The target was the copper chaperone PCu(A)C from Gemmatimonas.

Target sequence: MSACATAEPPPSGRIVTSAWARPADSGATGGAYLTILNADSVAVELVSASSPVAVATEVHETMEHDGMSHMMPRTTVPIAPRDSMVMKPGGLHLMLMQLTRALVVNDTIPMTLRFSRGDSVMVRIPVVSP

Starting minibinder sequence: GAVPESLREQLLEQIKDRLPPELREALESPRYRVLFRAGRPVPEGRRVRVLRVRPIPPPEPGAKFRGALILARDLETGEERRFFLSLYPVQ

Folding the sequences together gives this model.
Amino acid sequence: MSACATAEPPPSGRIVTSAWARPADSGATGGAYLTILNADSVAVELVSASSPVAVATEVHETMEHDGMSHMMPRTTVPIAPRDSMVMKPGGLHLMLMQLTRALVVNDTIPMTLRFSRGDSVMVRIPVVSP
Amino acid sequence: GAVPESLREQLLEQIKDRLPPELREALESPRYRVLFRAGRPVPEGRRVRVLRVRPIPPPEPGAKFRGALILARDLETGEERRFFLSLYPVQ
């Protein structure tokens, strides 16, 4: 086996994976998705998100009502200890309202996620074609 | 950010005639919840004048999002403020 025998520290805090965003025009609404692992033994909530590429960023959830999809804002989203929150089309997502520039394939979007315990995570989210 | 109650009343009064028909019908219906959010924190008691209301399209095809961006003038500071409206069904 060629794998290096480097011991990884146990994960802690909030760890973001599987991030991606749709392309979109300046002034339009963008959508972004990611997974957040809460690697700690205590529950947290995602309480806000922000990015300079949008006037506002909110977490929304897509739900079905009477056979139609509706998007509803979520002011907070709980993440159980040692568990993940998954954002995906048809579920939770980051809604980027009024983009300040176009999002084009191969760009990255800076995103800051803030949690109820006062910590934050900054990630770069790739823009990919659907 | 949450919007103070006095500001919520101001926004409701000033936007009702500026919404596209679909959003106006939803705003006037008891079957929809009305939620306002502010871009920046707004002190209690602040007065604003709504300048423009723009519908916000959904970020993905096939989904319904009934929302609008509200551009307003802060009557104390003269600066522009942005508010966001969402209308979604109640059960």
């Amino acid at each position: 086996m060629s794998a290096c025998a480097t011991a990884e520290p146990p994960p802690s805090g909030r760890i973001v994976t599987s991030a991606w965003a749709r392309p979109a025009d300046s002034g339009a609404t963008g959508g972004a998705y990611l997974t957040i692992l809460n690697a700690d033994s205590v529950a947290v909530e995602l309480v806000s998100a922000s990015s300079p590429v949008a006037v506002a960023t909110e977490v929304h959830e897509t739900m079905e009502h009477d056979g139609m999809s509706h998007m509803m804002p979520r002011t907070t989203v709980p993440i159980a200890p040692r568990d993940s929150m998954v954002m995906k089309p048809g579920g939770l997502h980051l809604m980027l309202m009024q983009l300040t520039r176009a999002l084009v394939v191969n760009d990255t979007i800076p995103m800051t996620l803030r949690f109820s315990r006062g910590d934050s995570v900054m990630v770069r989210i790739p823009v990919v074609s659907p | 950010g949450a919007v103070p109650e006095s500001l919520r009343e101001q926004l409701l009064e000033q936007i009702k005639d500026r919404l596209p028909p679909e959003l106006r019908e939803a705003l006037e219906s008891p079957r929809y919840r009305v939620l306002f959010r502010a871009g920046r924190p707004v002190p209690e008691g602040r007065r604003v004048r709504v300048l423009r209301v723009r519908p916000i399209p959904p970020p993905e095809p096939g989904a319904k999002f009934r929302g609008a961006l509200i551009l307003a003038r802060d009557l104390e500071t003269g600066e522009e403020r942005r508010f966001f409206l969402s209308l979604y069904p109640v059960q």

Every structure and every effect on binding described here came from computed models of the complex, and none was measured.

## Candidate 1

The binder edits p.Glu60Asp + p.Lys64Val + p.Ser86Arg + p.Gln91Asn were predicted to be very harmful, so the starting design remained the incumbent, the best design so far. In that design, binder Glu60 formed a salt bridge with target Arg22, while binder Lys64 lay against target Met68 and shared a backbone hydrogen bond with target Met71. Binder Ser86 touched target Pro73, and binder Gln91 hydrogen-bonded to target His65. The candidate could not be placed reliably, and no single edit could be blamed.

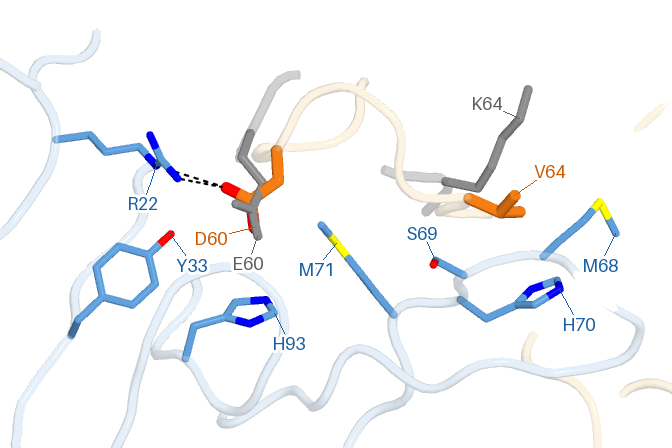
Binder edits p.Lys64Val + p.Glu60Asp, with old side chains in gray, new ones in orange, and target residues including Arg22, Met68 and Met71 in blue. These views use one predicted model apiece and draw its polar contacts as dashes; the description keeps to bonds found in a majority of the models.

## Candidate 2

Next came p.Gly39Glu + p.Ala63Asp + p.Lys64Gly + p.Leu69Phe, which was expected to reduce affinity sharply. Binder Gly39 and Leu69 had made little contact, but Ala63 and Lys64, in a binder loop, had rested on target Met71 and Met68. A charge beside methionine and a flexible glycine may have unsettled that loop, though there was no dependable model to confirm it.

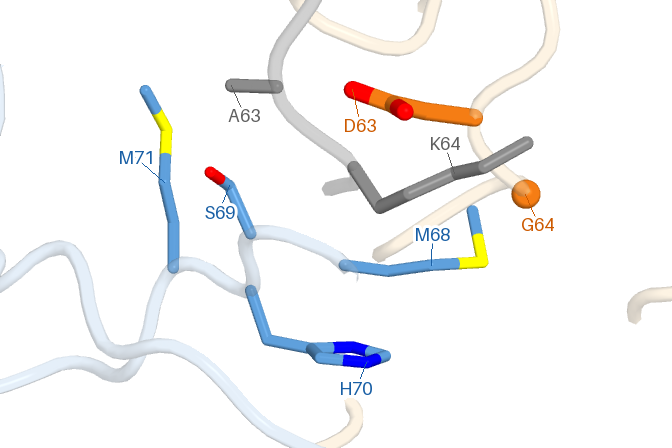
Binder edits p.Lys64Gly + p.Ala63Asp, overlaid on the incumbent's pose near target Met68 and Met71.

## Candidate 3

A lone edit, p.Pro89Ser, was computed to be strongly unfavorable. Pro89, in the binder's fourth strand, had nestled against target His65 and His70, and with serine the binding mode became uncertain. Proline offers a nonpolar ring and restrains the backbone, and either property could have mattered here.

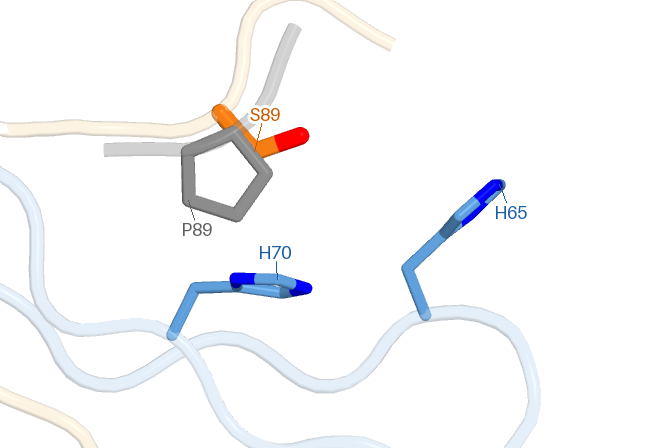
Binder edit p.Pro89Ser beside target His65 and His70.

## Candidate 4

The combination p.Arg37Met + p.Glu60Phe + p.Arg82Trp + p.Ser86Phe was expected to hurt badly. It removed the charges behind the salt bridges from binder Arg37 to target Glu58 and from binder Glu60 to target Arg22. It also put bulky rings where binder Arg82 and Ser86 had met target Val55 and Pro73. No convincing complex emerged, suggesting that the added hydrophobic surface could not replace what was lost.

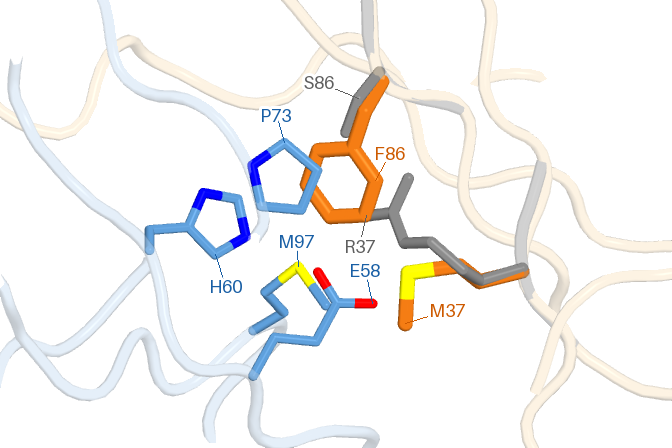
Binder edits p.Arg37Met + p.Ser86Phe, overlaid on the incumbent's pose near target Glu58 and Pro73.

## Candidate 5

The pair p.Arg37Tyr + p.Phe65Leu was predicted to be severely harmful. Tyrosine could not reproduce arginine's salt bridge to target Glu58, and leucine offered less surface than binder Phe65 had spread over target His60, Met71 and Met95. Either loss might explain why the candidate found no clear position on the target.

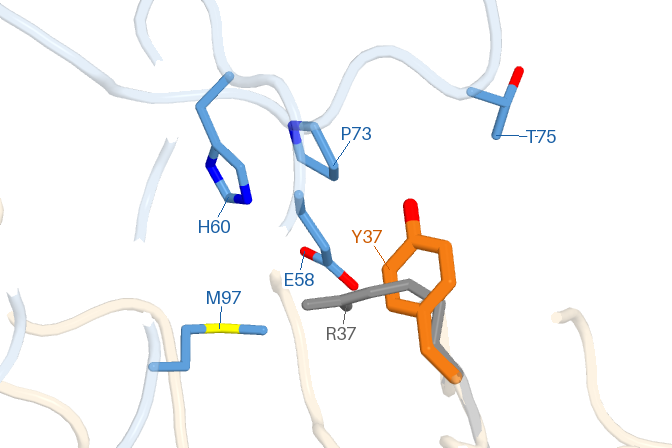
Binder edit p.Arg37Tyr, superimposed on the incumbent's pose near target Glu58, His60 and Pro73.

## Candidate 6

The edits p.Gly39Pro + p.Lys64Val were expected to enhance affinity, and both passed into a new incumbent. Where glycine had made no lasting contact, binder Pro39 now leaned on target Val55 and may also have stiffened its own loop. Binder Val64 gave up the contact with target Met68 but kept the backbone hydrogen bond to target Met71, which evidently did not require lysine. Elsewhere, binder Arg82 gained a hydrogen bond to target Gln98. The credit could not be divided, but p.Lys64Val had also appeared in candidate 1: a poor combination did not condemn each of its parts.

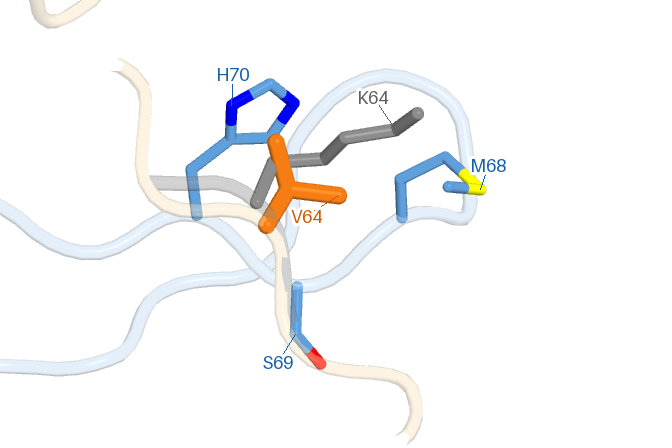
Binder edit p.Lys64Val beside target Met68, Ser69 and His70.

## Candidate 7

The set p.Leu35Glu + p.Arg37His + p.Pro57Phe + p.Phe84Ala was computed to be highly unfavorable. Binder Leu35 and Arg37 had both touched target Pro73, and the backbone of binder Pro57 had bonded to target Thr29. Histidine, shorter than arginine and mostly neutral, was probably a poor partner for target Glu58, while alanine removed the ring that had covered target Val55, Ala56 and Met97. Without a trustworthy complex, these remained guesses.

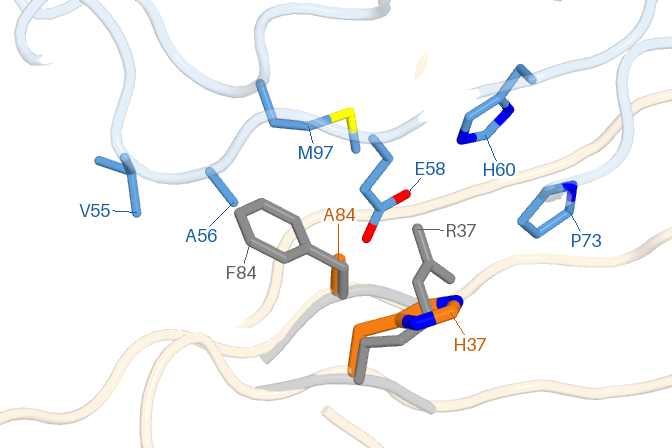
Binder edits p.Phe84Ala + p.Arg37His, overlaid on the incumbent's pose near target Val55, Glu58 and Met97.

## Candidate 8

Together, p.Tyr32His + p.Pro58Thr + p.Phe84Trp + p.Pro89Asn were expected to reduce affinity greatly. Binder Tyr32 and Pro58 had only grazed the target, so suspicion fell on the other edits. Tryptophan may have crowded the patch around target Met97, and asparagine replaced the proline whose loss was costly in candidate 3. The modelled placement was too uncertain to decide.

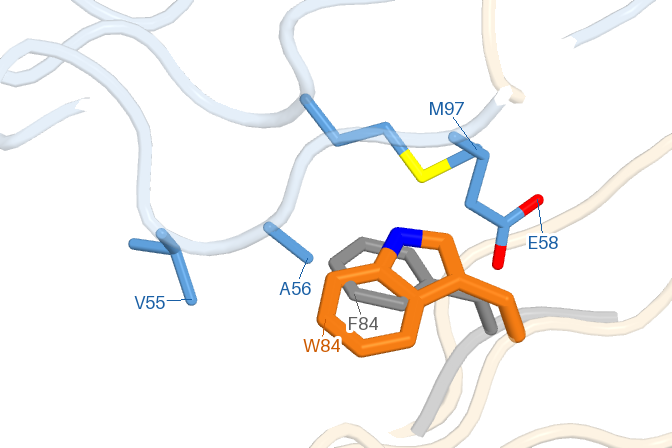
Binder edit p.Phe84Trp beside target Val55, Ala56, Glu58 and Met97.

## Candidate 9

Then came p.Lys16Arg + p.Pro57Glu + p.Phe84Val + p.Tyr88Met, which was predicted to be helpful and became the incumbent. Binder Val84 kept phenylalanine's contact with target Met97 and traded target Val55 and Ala56 for Glu58. Valine suits a strand, and it may have supplied enough nonpolar surface without excess bulk. Binder Met88 lay against target Met72 and Pro73, as tyrosine had, and binder Glu57 preserved the backbone hydrogen bond to target Thr29. Binder position 16, in a helix, had no persistent contact before or after.

Other contacts shifted too. Binder Arg54 took over from Arg82 in hydrogen-bonding to target Gln98, binder Pro58 reached target Met71, and binder Leu35 left target Pro73. The gain could be assigned only to the whole set.

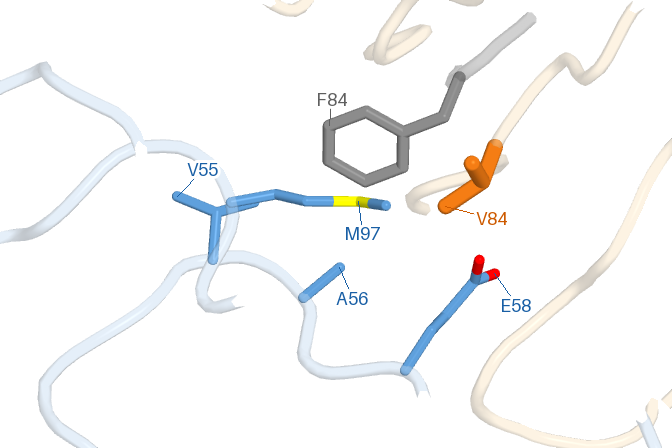
Binder edit p.Phe84Val beside target Val55, Ala56, Glu58 and Met97.

## Candidate 10

The single edit p.Pro59Ser was computed to be favorable and was carried forward. Binder Pro59 had lain across target Thr29, Gly30, Gly31, Met71 and Met95. Serine kept only Met95 from that group but added a hydrogen bond to target His93.

Its neighbor, binder Glu60, changed partners. It left target Arg22 and Met71, settled against target His93, and hydrogen-bonded to target Thr62 and the backbone of target Gly90. Binder Pro58 also let go of target Met71. Plausibly, replacing the rigid ring with a small polar side chain let the loop exchange broad packing for better-placed hydrogen bonds.

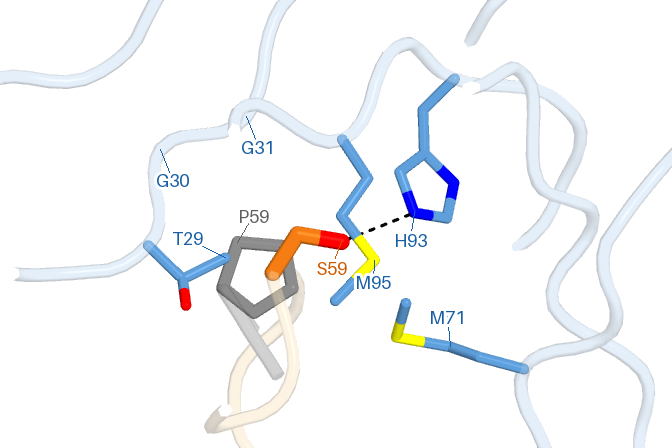
Binder edit p.Pro59Ser among target Thr29, Met71, His93 and Met95.

## Candidate 11

The edits p.Leu23Asp + p.Arg37Phe + p.Ser59Phe + p.Glu60Asp were expected to hurt a great deal. The phenylalanines could supply neither the salt bridge to target Glu58 nor serine's hydrogen bond to target His93. Aspartate may have been too short for binder Glu60's hydrogen bonds to target Tyr33, Thr62 and Gly90. Binder Leu23 had no regular target contact, though a charge there could have disturbed the fold. No reliable arrangement was found.

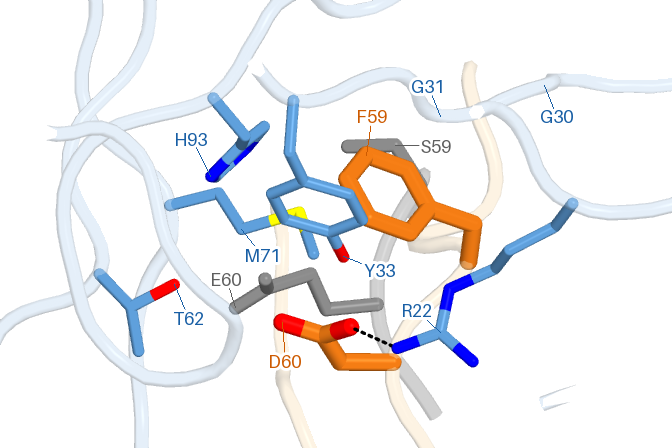
Binder edits p.Ser59Phe + p.Glu60Asp near target Tyr33, Thr62 and His93.

## Candidate 12

Introducing prolines with p.Gly62Pro + p.Leu69Pro was predicted to be very harmful. Binder Gly62 had merely brushed target Ser69, but binder Leu69 by now sat against target Val55, Met97 and Gln98. Proline lacks the backbone hydrogen used in strand pairing, so it may have disrupted the binder's third strand or restricted the loop at position 62. The complex was left poorly defined.

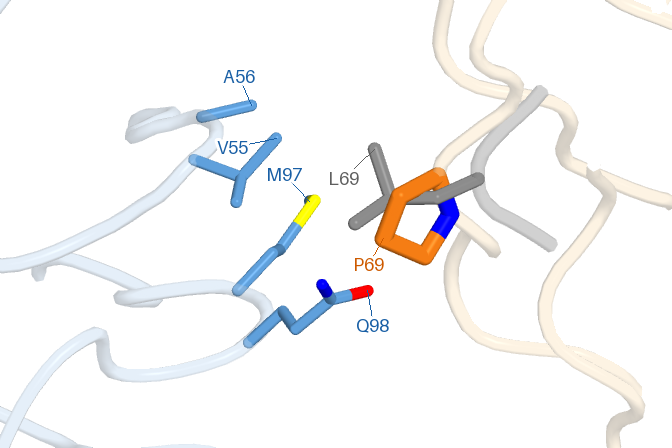
Binder edit p.Leu69Pro, superimposed on the incumbent's pose near target Val55, Met97 and Gln98.

## Candidate 13

The pair p.Arg37His + p.Glu57Lys was expected to reduce affinity steeply. The binder was modelled in a different orientation, with its His37 against target Ala28 instead of Glu58 and Pro73. Binder Lys57 only skimmed target Ala56, and the backbone bond to target Thr29 was gone. Losing arginine may have released an anchor, although the charge reversal could also have contributed.

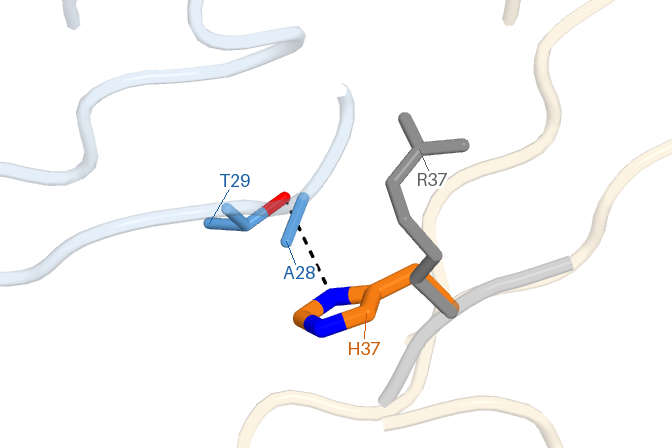
Binder edit p.Arg37His near target Ala28 and Thr29, with the incumbent overlaid on the new pose.

## Candidate 14

A candidate carrying p.Gly62Ser + p.Ala63His + p.Arg82Val + p.Ser86Phe was computed to be strongly unfavorable. It enlarged binder Gly62, Ala63 and Ser86, which had lain near target Ser69, Met71 and Pro73, respectively, and shortened the arginine that reached target Val55. Crowding was one possible cause, but no credible binding mode was available to check.

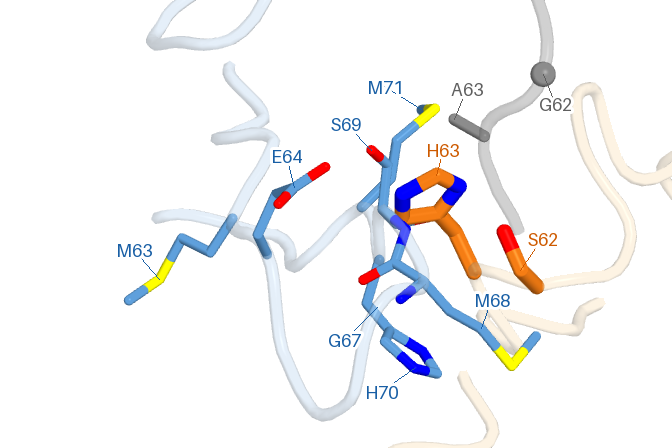
Binder edits p.Ala63His + p.Gly62Ser, overlaid on the incumbent's pose near target Ser69, His70 and Met71.

## Candidate 15

On its own, p.Leu69Tyr was expected to hurt severely. Binder Tyr69 kept leucine's contact with target Gln98 but lost target Val55 and Met97. That nonpolar patch seemed to suit a branched aliphatic side chain better than a long ring with a polar tip.

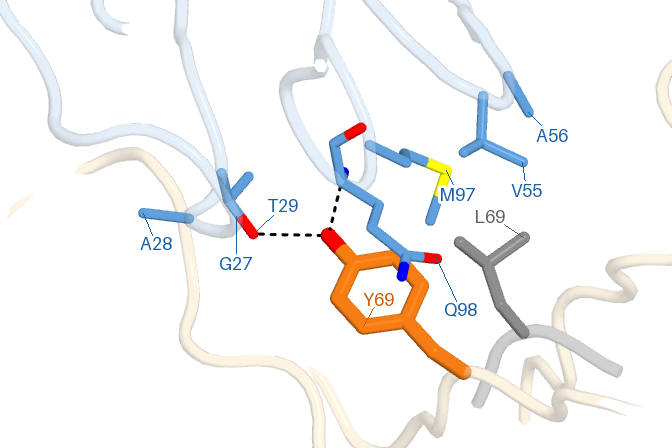
Binder edit p.Leu69Tyr near target Val55, Met97 and Gln98.

## Candidate 16

The edits p.Arg37Glu + p.Glu60Asp were predicted to be highly harmful. The first put a negative charge where arginine had paired with target Glu58, probably turning attraction into repulsion. The second shortened the side chain that had reached target Tyr33, Thr62 and Gly90. The binder could no longer be positioned with any assurance.

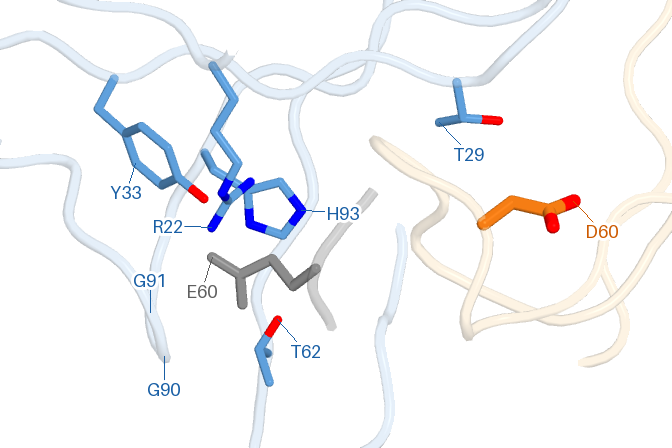
Binder edit p.Glu60Asp, superimposed on the incumbent's pose near target Tyr33, Thr62, Gly90 and His93.

## Candidate 17

Tried alone, p.Arg37Tyr was computed to be very unfavorable. Binder Arg37 had lain along target Glu58 and Pro73 while pairing its charge with the glutamate, and with tyrosine no dependable complex formed. This isolated a position altered in many earlier setbacks, and it suggested that an aromatic ring could not stand in for arginine's reach and positive charge.

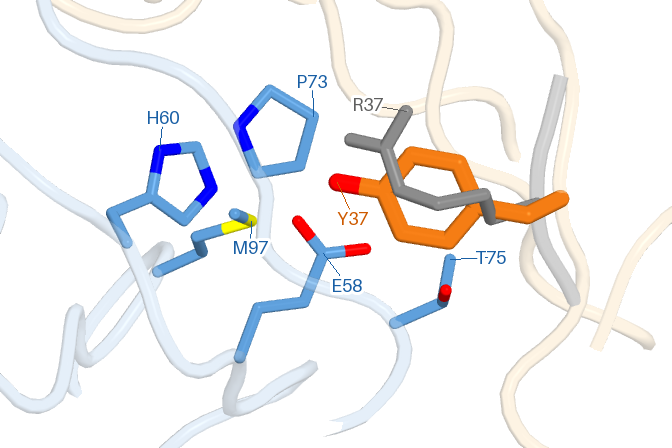
Binder edit p.Arg37Tyr, overlaid on the incumbent's pose near target Glu58, Pro73 and Thr75.

## Candidate 18

The edit p.Pro39Met was expected to reduce affinity by a wide margin. In the incumbent, binder Pro39 made only glancing contact with target Ala56, whereas methionine met target Thr29 and Met95 in a rearranged complex. Proline's value may therefore have lain more in shaping the loop than in touching the target.

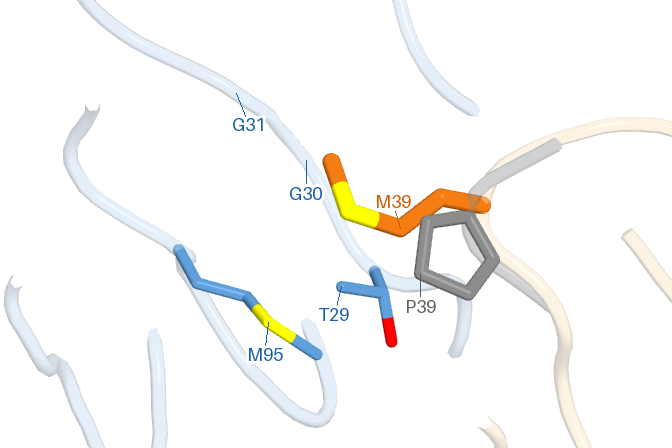
Binder edit p.Pro39Met near target Thr29 and Met95, with the incumbent overlaid on the new pose.

## What the predictions favored

The best design was candidate 10, which was predicted to bind far better than the start. It carried p.Lys16Arg + p.Gly39Pro + p.Pro57Glu + p.Pro59Ser + p.Lys64Val + p.Phe84Val + p.Tyr88Met, and its interface was modelled with confidence.

Final sequence: GAVPESLREQLLEQIRDRLPPELREALESPRYRVLFRAPRPVPEGRRVRVLRVRPIEPSEPGAVFRGALILARDLETGEERRFVLSLMPVQ

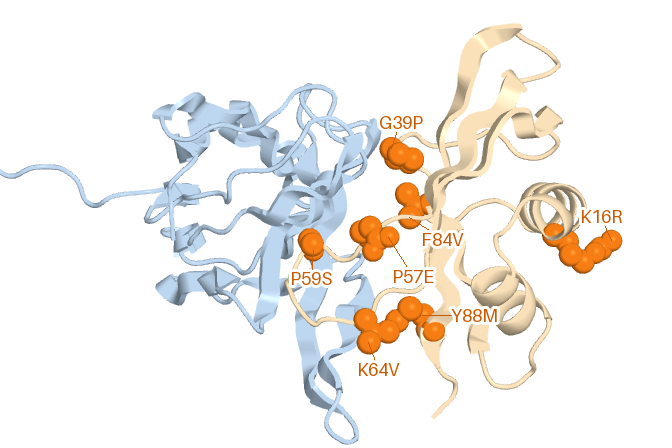
The whole final complex, with the target in pale blue, the binder in pale orange, and side chains that differ from the start as orange spheres.

The predictions favored a long, positive side chain, binder Arg37, opposite target Glu58. In the binder's main contact loop, they favored a small polar Ser59 bonding to target His93, beside a Glu60 long enough to reach target Tyr33, Thr62 and Gly90, although Glu60 was never edited alone. The loop also held on through its backbone, from binder Glu57 to target Thr29 and from binder Val64 to target Ser69 and Met71.

Around these polar contacts, the favored packing was largely nonpolar. Binder Ala63 and Phe65 covered target Met71, with the phenylalanine extending to target His60 and Met95. The aliphatic binder residues Ile56, Leu69 and Val84 gathered on target Met97, flanked by binder Arg54 on target Gln98 and binder Arg82 on target Val55. Binder Met88 met target Met72 and Pro73, and binder Pro89 met target His70.

The clearest things to avoid, each predicted from a single edit, were tyrosine at binder position 37 or 69, methionine in place of binder Pro39, and serine in place of binder Pro89. Combined edits argued less directly against other replacements of binder Arg37, shortening binder Glu60, and adding bulk at binder positions 59, 62, 63 and 86. Proline had to be judged site by site: the predictions favored it at binder positions 39 and 89, but preferred serine at 59.